# A nanobody against a Sphingomonadaceae nucleotidyltransferase domain

The target is a nucleotidyltransferase domain-containing protein from Sphingomonadaceae.

Target sequence: MTESVAVYGFGSFFNGKARPHDIDLLLVHRSTDSESCKFAIDCKAQIKSELPAADVVMLSQAEAESLDFLERAKAIKLDNVSAATMEADVRELANRLLRR

Starting nanobody, numbered sequentially along the chain: QVQLVESGGGSVQAGGSLRLSCAASGYPFSYLAIGWFRQAPGKEREGVAALRVLGGSTYYADSVKGRFTVSLDNAKNTVYLQMNSLKPEDTALYYCAAGLPYGSLRSLEGSYAYWGQGTQVTVSA

The two are predicted to dock like this:
């Protein structure tokens, strides 16, 4: 079984003024099960190592739906990160965000 | 709709500690972002620390990083600000504020619509 998270951007870095502040990222992970939460935590840690300025919010899919987070935050889908390729996926995401 | 009650303020010597509490009611606690702000006499109000109740993210102003910690108790619908290594410069009226969690935690504008009455913190040299 291969865990995955969907990664979205929100906040002013993505939706606001051209001046970057913290990079607000949302990880949407499968569920509140321990396997899903552990992967989301590992992914958040990897993202923070590549992008120290990132503020990473973790929500399960049900939590994101309950808050209507994607729509209310005007979140922009950036990528998925798979447990099978986590380090490479995060590296590519970080490189793309740093080129902005 | 959201009611916020601060407590825990008081007077303390420099180097001391205080813990402020912010009890929230009138809206589902898990759906809030809670920020702590302070205002000293003659100065503008400034953001100190914040957290999203659901989602796990926090923010600290540079002036308090390493000294102040936000935490929460879901059972009591309460957010805490633990203030350690207090300095006379920390003397201020401290407010908690609540808003929806959909933007940056560090911004004062537009994020925090509901405010408590404030609790005074005084730090003697």
């Amino acid at each position: 079984m291969t865990e995955s998270v969907a990664v979205y951007g929100f906040g002013s870095f993505f939706n606001g003024k051209a001046r970057p502040h913290d990079i607000d990222l949302l990880l949407v992970h499968r569920s509140t099960d321990s396997e899903s939460c552990k992967f989301a935590i590992d992914c958040k840690a990897q993202i923070k190592s590549e992008l120290p300025a990132a503020d990473v919010v973790m929500l399960s899919q049900a939590e994101a739906e309950s808050l209507d987070f994607l729509e209310r935050a005007k979140a922009i889908k950036l990528d998925n990160v798979s447990a099978a390729t986590m380090e490479a996926d995060v590296r590519e995401l970080a490189n793309r965000l740093l080129r902005r | 709709q959201v009611q916020l009650v601060e407590s825990g303020g008081g007077s303390v010597q420099a180097g001391g500690s205080l813990r402020l509490s912010c009890a929230a009611s009138g809206y589902p606690f898990s759906y809030l972002a809670i920020g702590w702000f302070r205002q000293a006499p003659g100065k503008e109000r400034e953001g100190v620390a914040a957290l999203r109740v659901l989602g796990g993210s926090t923010y600290y102003a540079d002036s308090v990083k390493g000294r102040f910690t936000v935490s929460l108790d879901n059972a009591k619908n309460t957010v805490y600000l633990q203030m350690n290594s207090l300095k006379p410069e920390d003397t201020a009226l401290y407010y908690c504020a609540a808003g929806l969690p959909y933007g940056s935690l560090r911004s004062l504008e537009g994020s925090y619509a509901y405010w408590g009455q404030g609790t005074q913190v005084t730090v003697s040299a």

All structures and binding effects here are computed, and only experiments could confirm them.

## Step 1: R52P+Y102F

Together, R52P+Y102F are predicted to impair binding severely. In the starting design, our first reference, CDR2's Arg52 forms a salt bridge with target Asp55 and lies against Phe10 and Val57. CDR3's Tyr102 hydrogen-bonds to the backbone of target Leu67. Proline removes the charge and constrains the loop, while phenylalanine removes the hydroxyl. The variant has no reliable pose, and this step alone cannot apportion the loss.

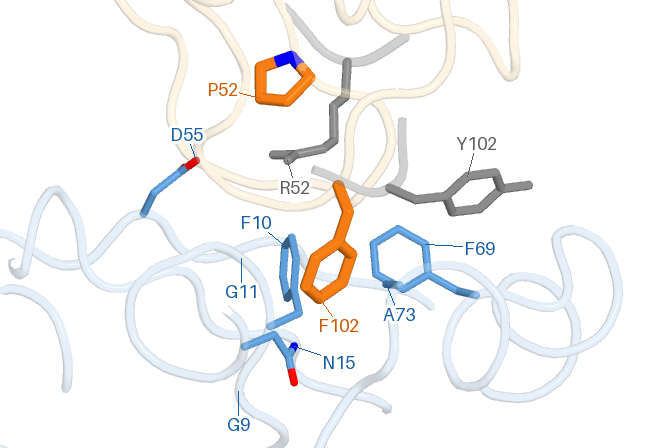
R52P+Y102F laid onto the reference pose near target Phe10, Asp55 and Phe69, with old side chains gray, new ones orange and target residues blue. The close-ups each come from a single predicted structure, whose polar contacts are dashed; some don't hold up in repeat predictions, and the text doesn't count them.

## Step 2: Y102F

With Y102F alone, predicted binding is reduced. Tyr102 nestles among target Leu67, Phe69, Arg72 and Ala73. Phenylalanine keeps the ring but cannot make the bond to Leu67's backbone, and the pose becomes uncertain, suggesting that the hydroxyl helps anchor it. The loss is smaller than in step 1, so R52P probably did harm of its own.

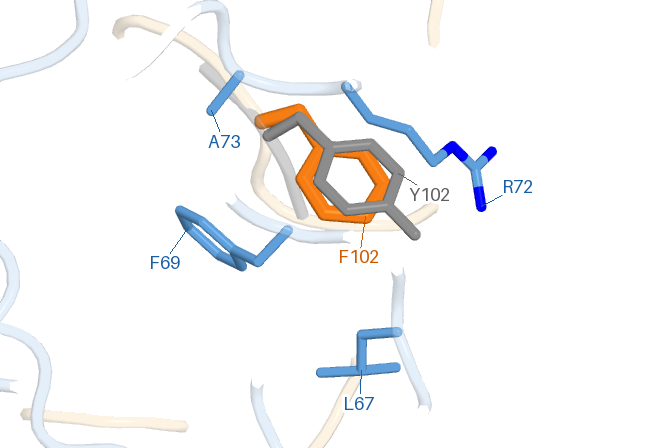
Y102F with target Leu67, Phe69, Arg72 and Ala73.

## Step 3: S104N

S104N is predicted to impair binding greatly. Ser104 in CDR3 only grazes target Asp24, and with asparagine the model cannot settle on a placement. So light a contact hardly explains the loss, though there may be too little room for an amide.

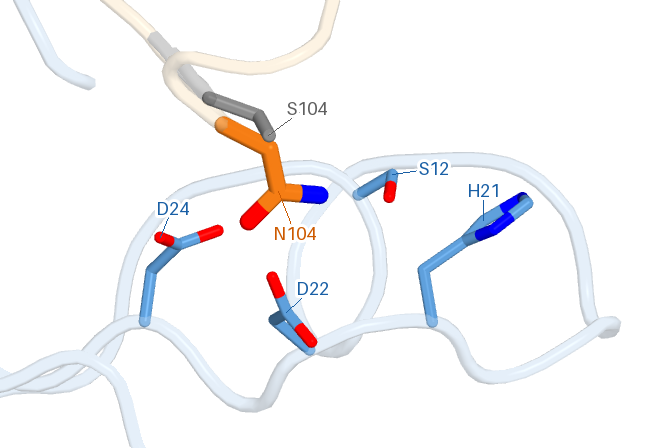
S104N laid onto the reference pose beside target Ser12, His21, Asp22 and Asp24.

## Step 4: Y102M

After Y102M, predicted binding is sharply reduced, and no dependable pose emerges. Methionine is hydrophobic, but offers neither a hydroxyl for the target's Leu67 backbone nor a flat ring for the patch around Phe69. It fares worse than phenylalanine, which suggests that the ring contributes too.

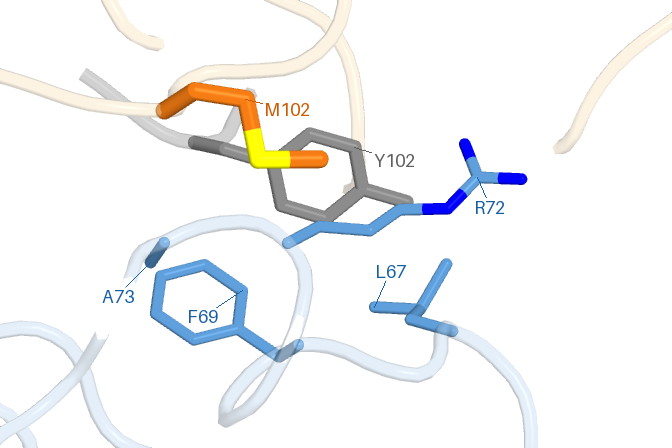
Y102M with target Leu67, Phe69, Arg72 and Ala73.

## Step 5: S57K

S57K is predicted to impair binding badly. The binder's Ser57, in CDR2, brushes the target strand at Asp55, Val56 and Val57. A lysine near an aspartate looks attractive, but the variant has no convincing pose. Perhaps the long side chain does not fit, or competes with the binder's Arg52 for the same acid.

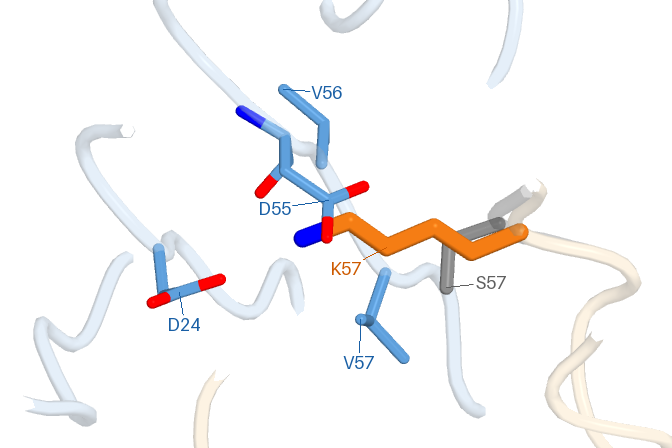
S57K laid onto the reference pose near target Asp24, Asp55, Val56 and Val57.

## Step 6: S57Y+L100V

For S57Y+L100V, predicted binding is greatly reduced. Tyrosine puts a large ring where serine skimmed the target's Asp55 strand, while Leu100 in CDR3 had no persistent target contact to lose. The complex is not reliably modelled. Crowding at binder position 57 is plausible, but valine could also disturb CDR3.

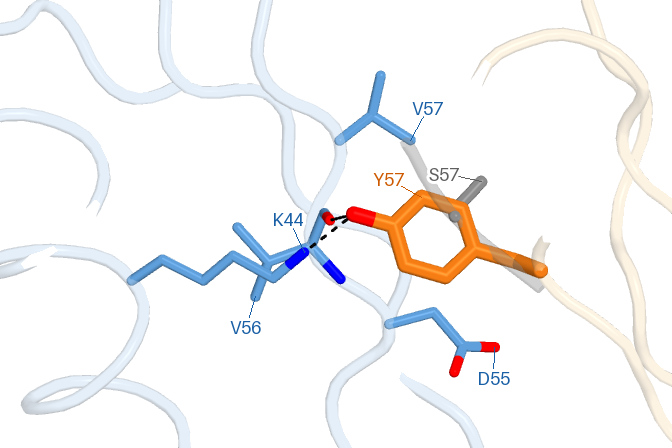
S57Y with target Lys44, Asp55, Val56 and Val57.

## Step 7: Y31N

Y31N is predicted to impair binding. Tyr31 in CDR1 hydrogen-bonds to target Ser66 and rests on Leu67. Asparagine can form hydrogen bonds, but probably lacks the reach and nonpolar surface to do both jobs. Its pose is uncertain, and the starting design remains the reference.

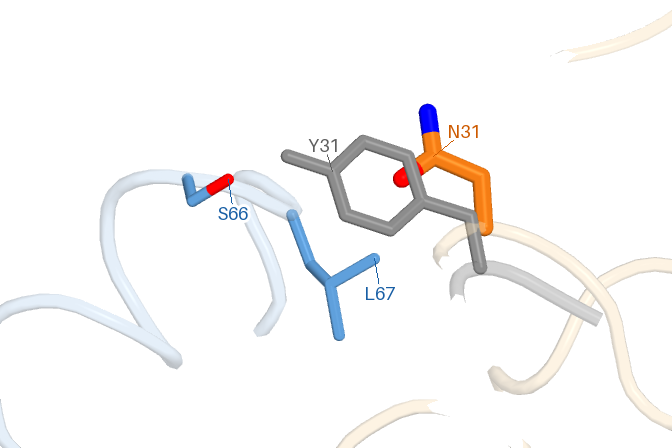
Y31N beside target Ser66 and Leu67.

## Step 8: S30R+G55S

With S30R+G55S, predicted binding is greatly improved. In CDR1, Ser30 had no lasting target contact, whereas Arg30 forms a salt bridge with target Glu63. In CDR2, Gly55 made a backbone-to-backbone hydrogen bond with target Met58, and the new Ser55 bonds instead to target Asp55.

The pose shifts as well. The binder's Tyr31 switches its hydrogen bond from Ser66 to Glu63, Arg52 gains a salt bridge with Asp24, and Leu54 moves its packing from Glu63 to Val57. The gain plausibly comes from giving the target's acids better partners, although neither mutation can be credited separately. Both are carried forward in the new reference.

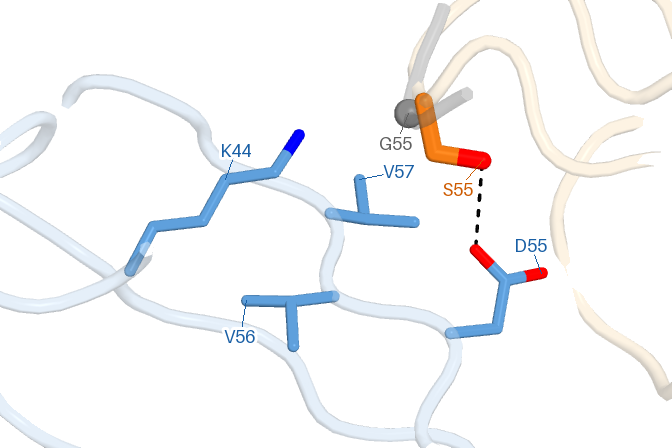
G55S, with the old binder laid onto the new pose, near target Lys44, Asp55, Val56 and Val57.

## Step 9: Y27F+Y31I

The CDR1 pair Y27F+Y31I is predicted to impair binding heavily. Tyr27 only glances off target Leu67, but Tyr31 leans on it while bonding to Glu63. Isoleucine cannot supply that bond, and no trustworthy pose results. Position 31 is the likelier cause, though the mutations are not tested apart.

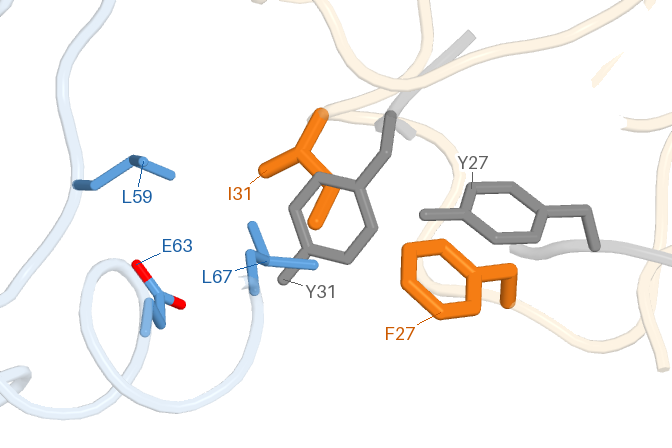
Y27F+Y31I with target Leu59, Glu63 and Leu67.

## Step 10: S107V

S107V is predicted to improve binding. Neither serine nor valine at this CDR3 position contacts the target consistently, and the neighbouring Arg106 actually loses its salt bridge with target Asp22. The contacts do not explain the gain, though a branched side chain might favor a useful loop conformation. Val107 joins Arg30 and Ser55 in the reference.

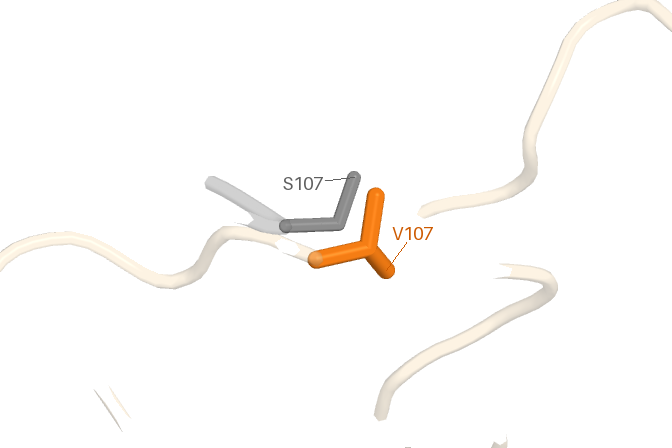
S107V, with no target residue close enough to be drawn.

## Step 11: G103V

Following G103V, predicted binding is much reduced. Gly103 in CDR3 lightly touches target Phe10, and valine makes no stable contact. The binder's Tyr102 and Ser104 lose their bonds to the backbones of target Leu67 and Ser12, respectively, and Arg52 stops packing against Asp55. Tyr102 picks up Phe10 and Arg106 regains Asp22, evidently without compensating. Glycine probably permits a loop shape that positions both its neighbours.

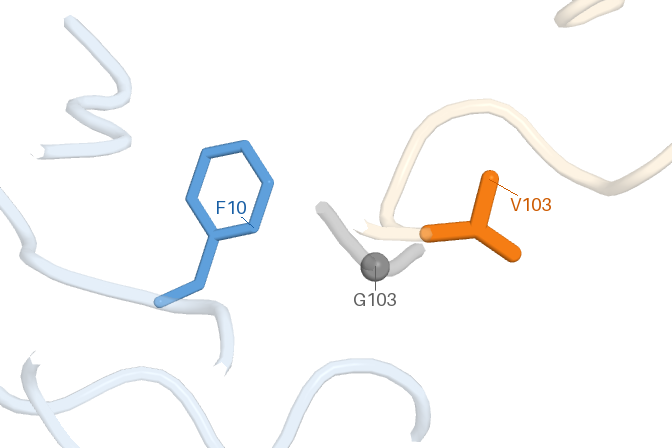
G103V beside target Phe10.

## Step 12: F29I

F29I is predicted to impair binding substantially. Neither side chain at this CDR1 position holds a target contact, yet the binder's Arg52 loses its packing on target Asp55, and Pro101 comes away from Phe69. Phe29 may support the binding loops from within, in a way the smaller isoleucine cannot.

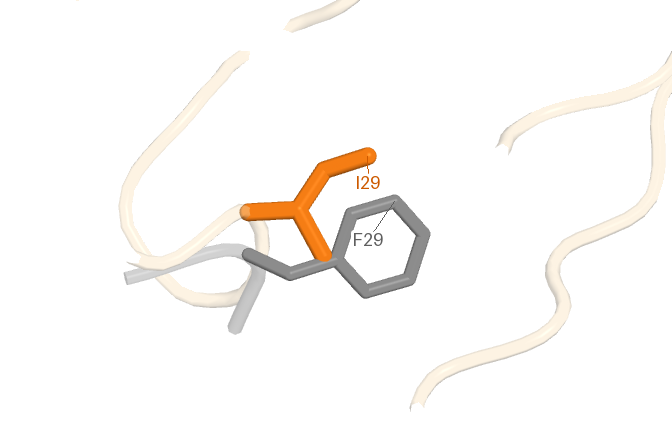
F29I, with no target residue near enough to show.

## Step 13: Y31Q

Y31Q leaves predicted binding greatly reduced. Glutamine keeps the contact with target Leu67 but loses the hydrogen bond to Glu63. The binder's Arg52 and Pro101 also lose their packing on Asp55 and Phe69. As with asparagine, an amide seems a poor substitute for a rigid ring that holds a hydroxyl at a distance.

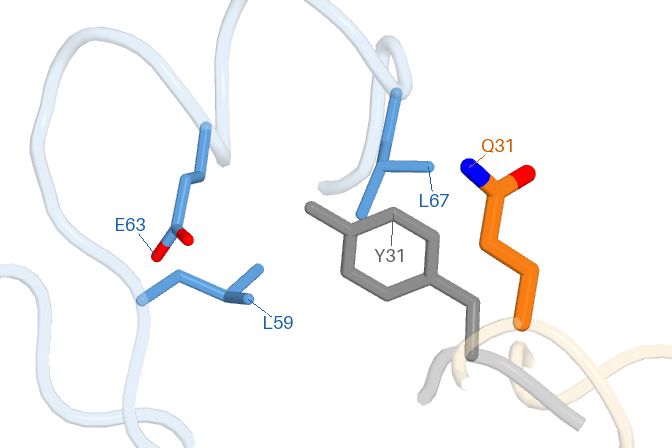
Y31Q with target Leu59, Glu63 and Leu67.

## Step 14: Y102F+G103V

Combining Y102F+G103V is predicted to impair binding severely. In the current reference, Tyr102 hydrogen-bonds to both target Arg72 and the Leu67 backbone. Phe102 still lies against Phe69, Arg72 and Ala73, and adds Phe10, but those bonds are gone. Val103 loses glycine's light touch on Phe10, and Arg52 no longer packs against target Asp55. Each mutation was unfavorable alone, and the added hydrophobic contact does not rescue the pair.

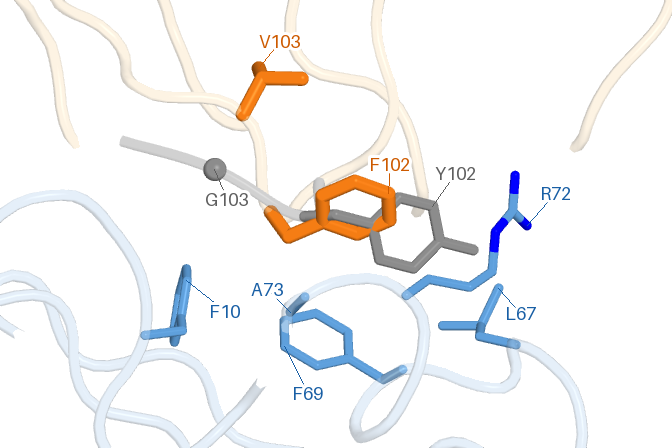
Y102F+G103V with target Phe10, Leu67, Phe69, Arg72 and Ala73.

## Step 15: G99A

With G99A, predicted binding is essentially unchanged. Neither glycine nor alanine at this CDR3 position engages the target steadily. The extra methyl group appears tolerated but brings no clear benefit, so the reference keeps Gly99.

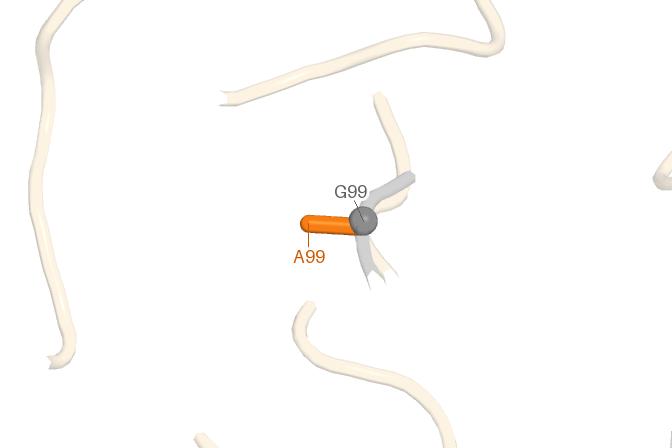
G99A, with no target residue close enough to appear.

## Step 16: S57F

S57F is predicted to impair binding strongly. In the current reference, the binder's Ser57 sits against target Asp55 and hydrogen-bonds to it. Phenylalanine removes the donor and brings a bulky nonpolar ring to a charged site, which may be why no credible pose is found.

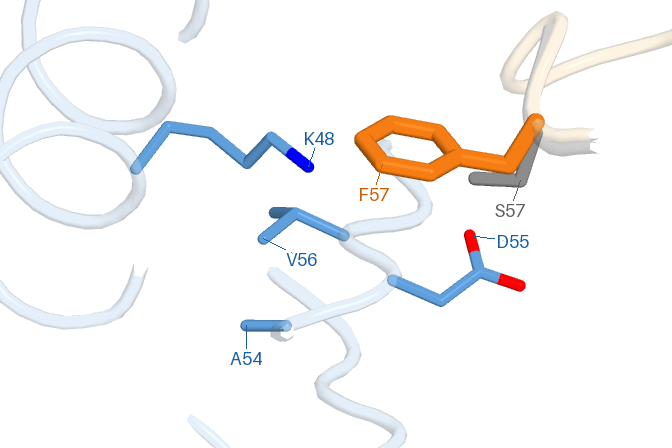
S57F laid onto the reference pose near target Lys48, Ala54, Asp55 and Val56.

## Step 17: S57Y

For S57Y, now without L100V, predicted binding is greatly reduced and the placement is unresolved. Tyrosine has a hydroxyl, but probably holds it too far out to reproduce serine's bond to target Asp55. Lysine, phenylalanine and tyrosine all fare poorly here, pointing to size as the shared problem.

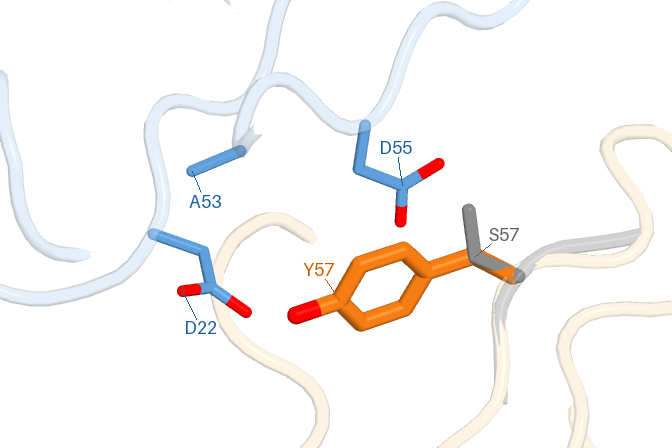
S57Y laid onto the reference pose near target Asp22, Ala53 and Asp55.

## Step 18: Y102W

Y102W is predicted to impair binding by a wide margin. Tryptophan retains the packing on target Phe69, Arg72 and Ala73 and reaches Phe10, but loses tyrosine's bonds to Leu67 and Arg72. The binder's Ser104 also loses its bonds to target Ser12, and Arg52 its packing on Asp55. The larger ring seems to unsettle the loop without replacing the hydroxyl.

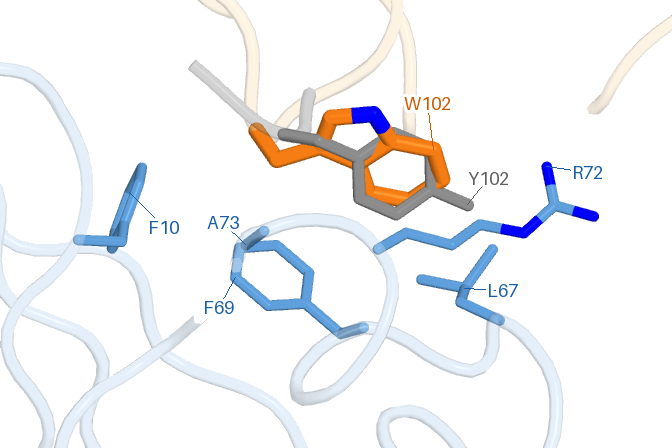
Y102W with target Phe10, Leu67, Phe69, Arg72 and Ala73.

## The final design

The best design is the reference from step 10, carrying S30R+G55S+S107V. Its predicted binding is greatly improved over the start, and its interface is modelled with confidence.

Final sequence: QVQLVESGGGSVQAGGSLRLSCAASGYPFRYLAIGWFRQAPGKEREGVAALRVLSGSTYYADSVKGRFTVSLDNAKNTVYLQMNSLKPEDTALYYCAAGLPYGSLRVLEGSYAYWGQGTQVTVSA

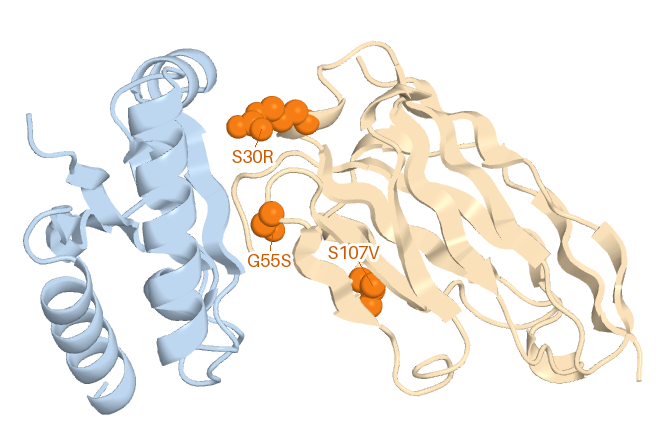
The whole final complex, with the target pale blue, the binder pale orange and side chains that differ from the start as orange spheres.

## What the predictions favor

The predictions favor positive charges and hydroxyls facing the target's acids. Helical Glu63 takes Arg30 and Tyr31 from CDR1. On the strands, Asp24 and Asp55 both pair with the binder's Arg52. The binder's Ser55 and Ser57 bond to Asp55, while Ser104 bonds to Asp24 and Ser12. Small side chains appear to suit positions 57 and 104, where every larger one tried reduces predicted binding.

The target's nonpolar surfaces are covered by the binder's Leu54 on Val57 and Leu59, Tyr31 on Leu67, and Pro101 and Tyr102 around Phe69. Tyrosine is preferred at both 31 and 102, apparently because it packs and hydrogen-bonds at once. Trading those bonds for more hydrophobic surface is disfavored.

Residues with little or no target contact matter too. The predictions favor keeping the binder's Phe29 and Gly103 and placing valine at 107, perhaps for loop shape, while the Arg106 salt bridge to target Asp22 appears dispensable. They argue against bulk beside the Asp55 strand, and against changes that pull Tyr102 and Ser104 from their partners.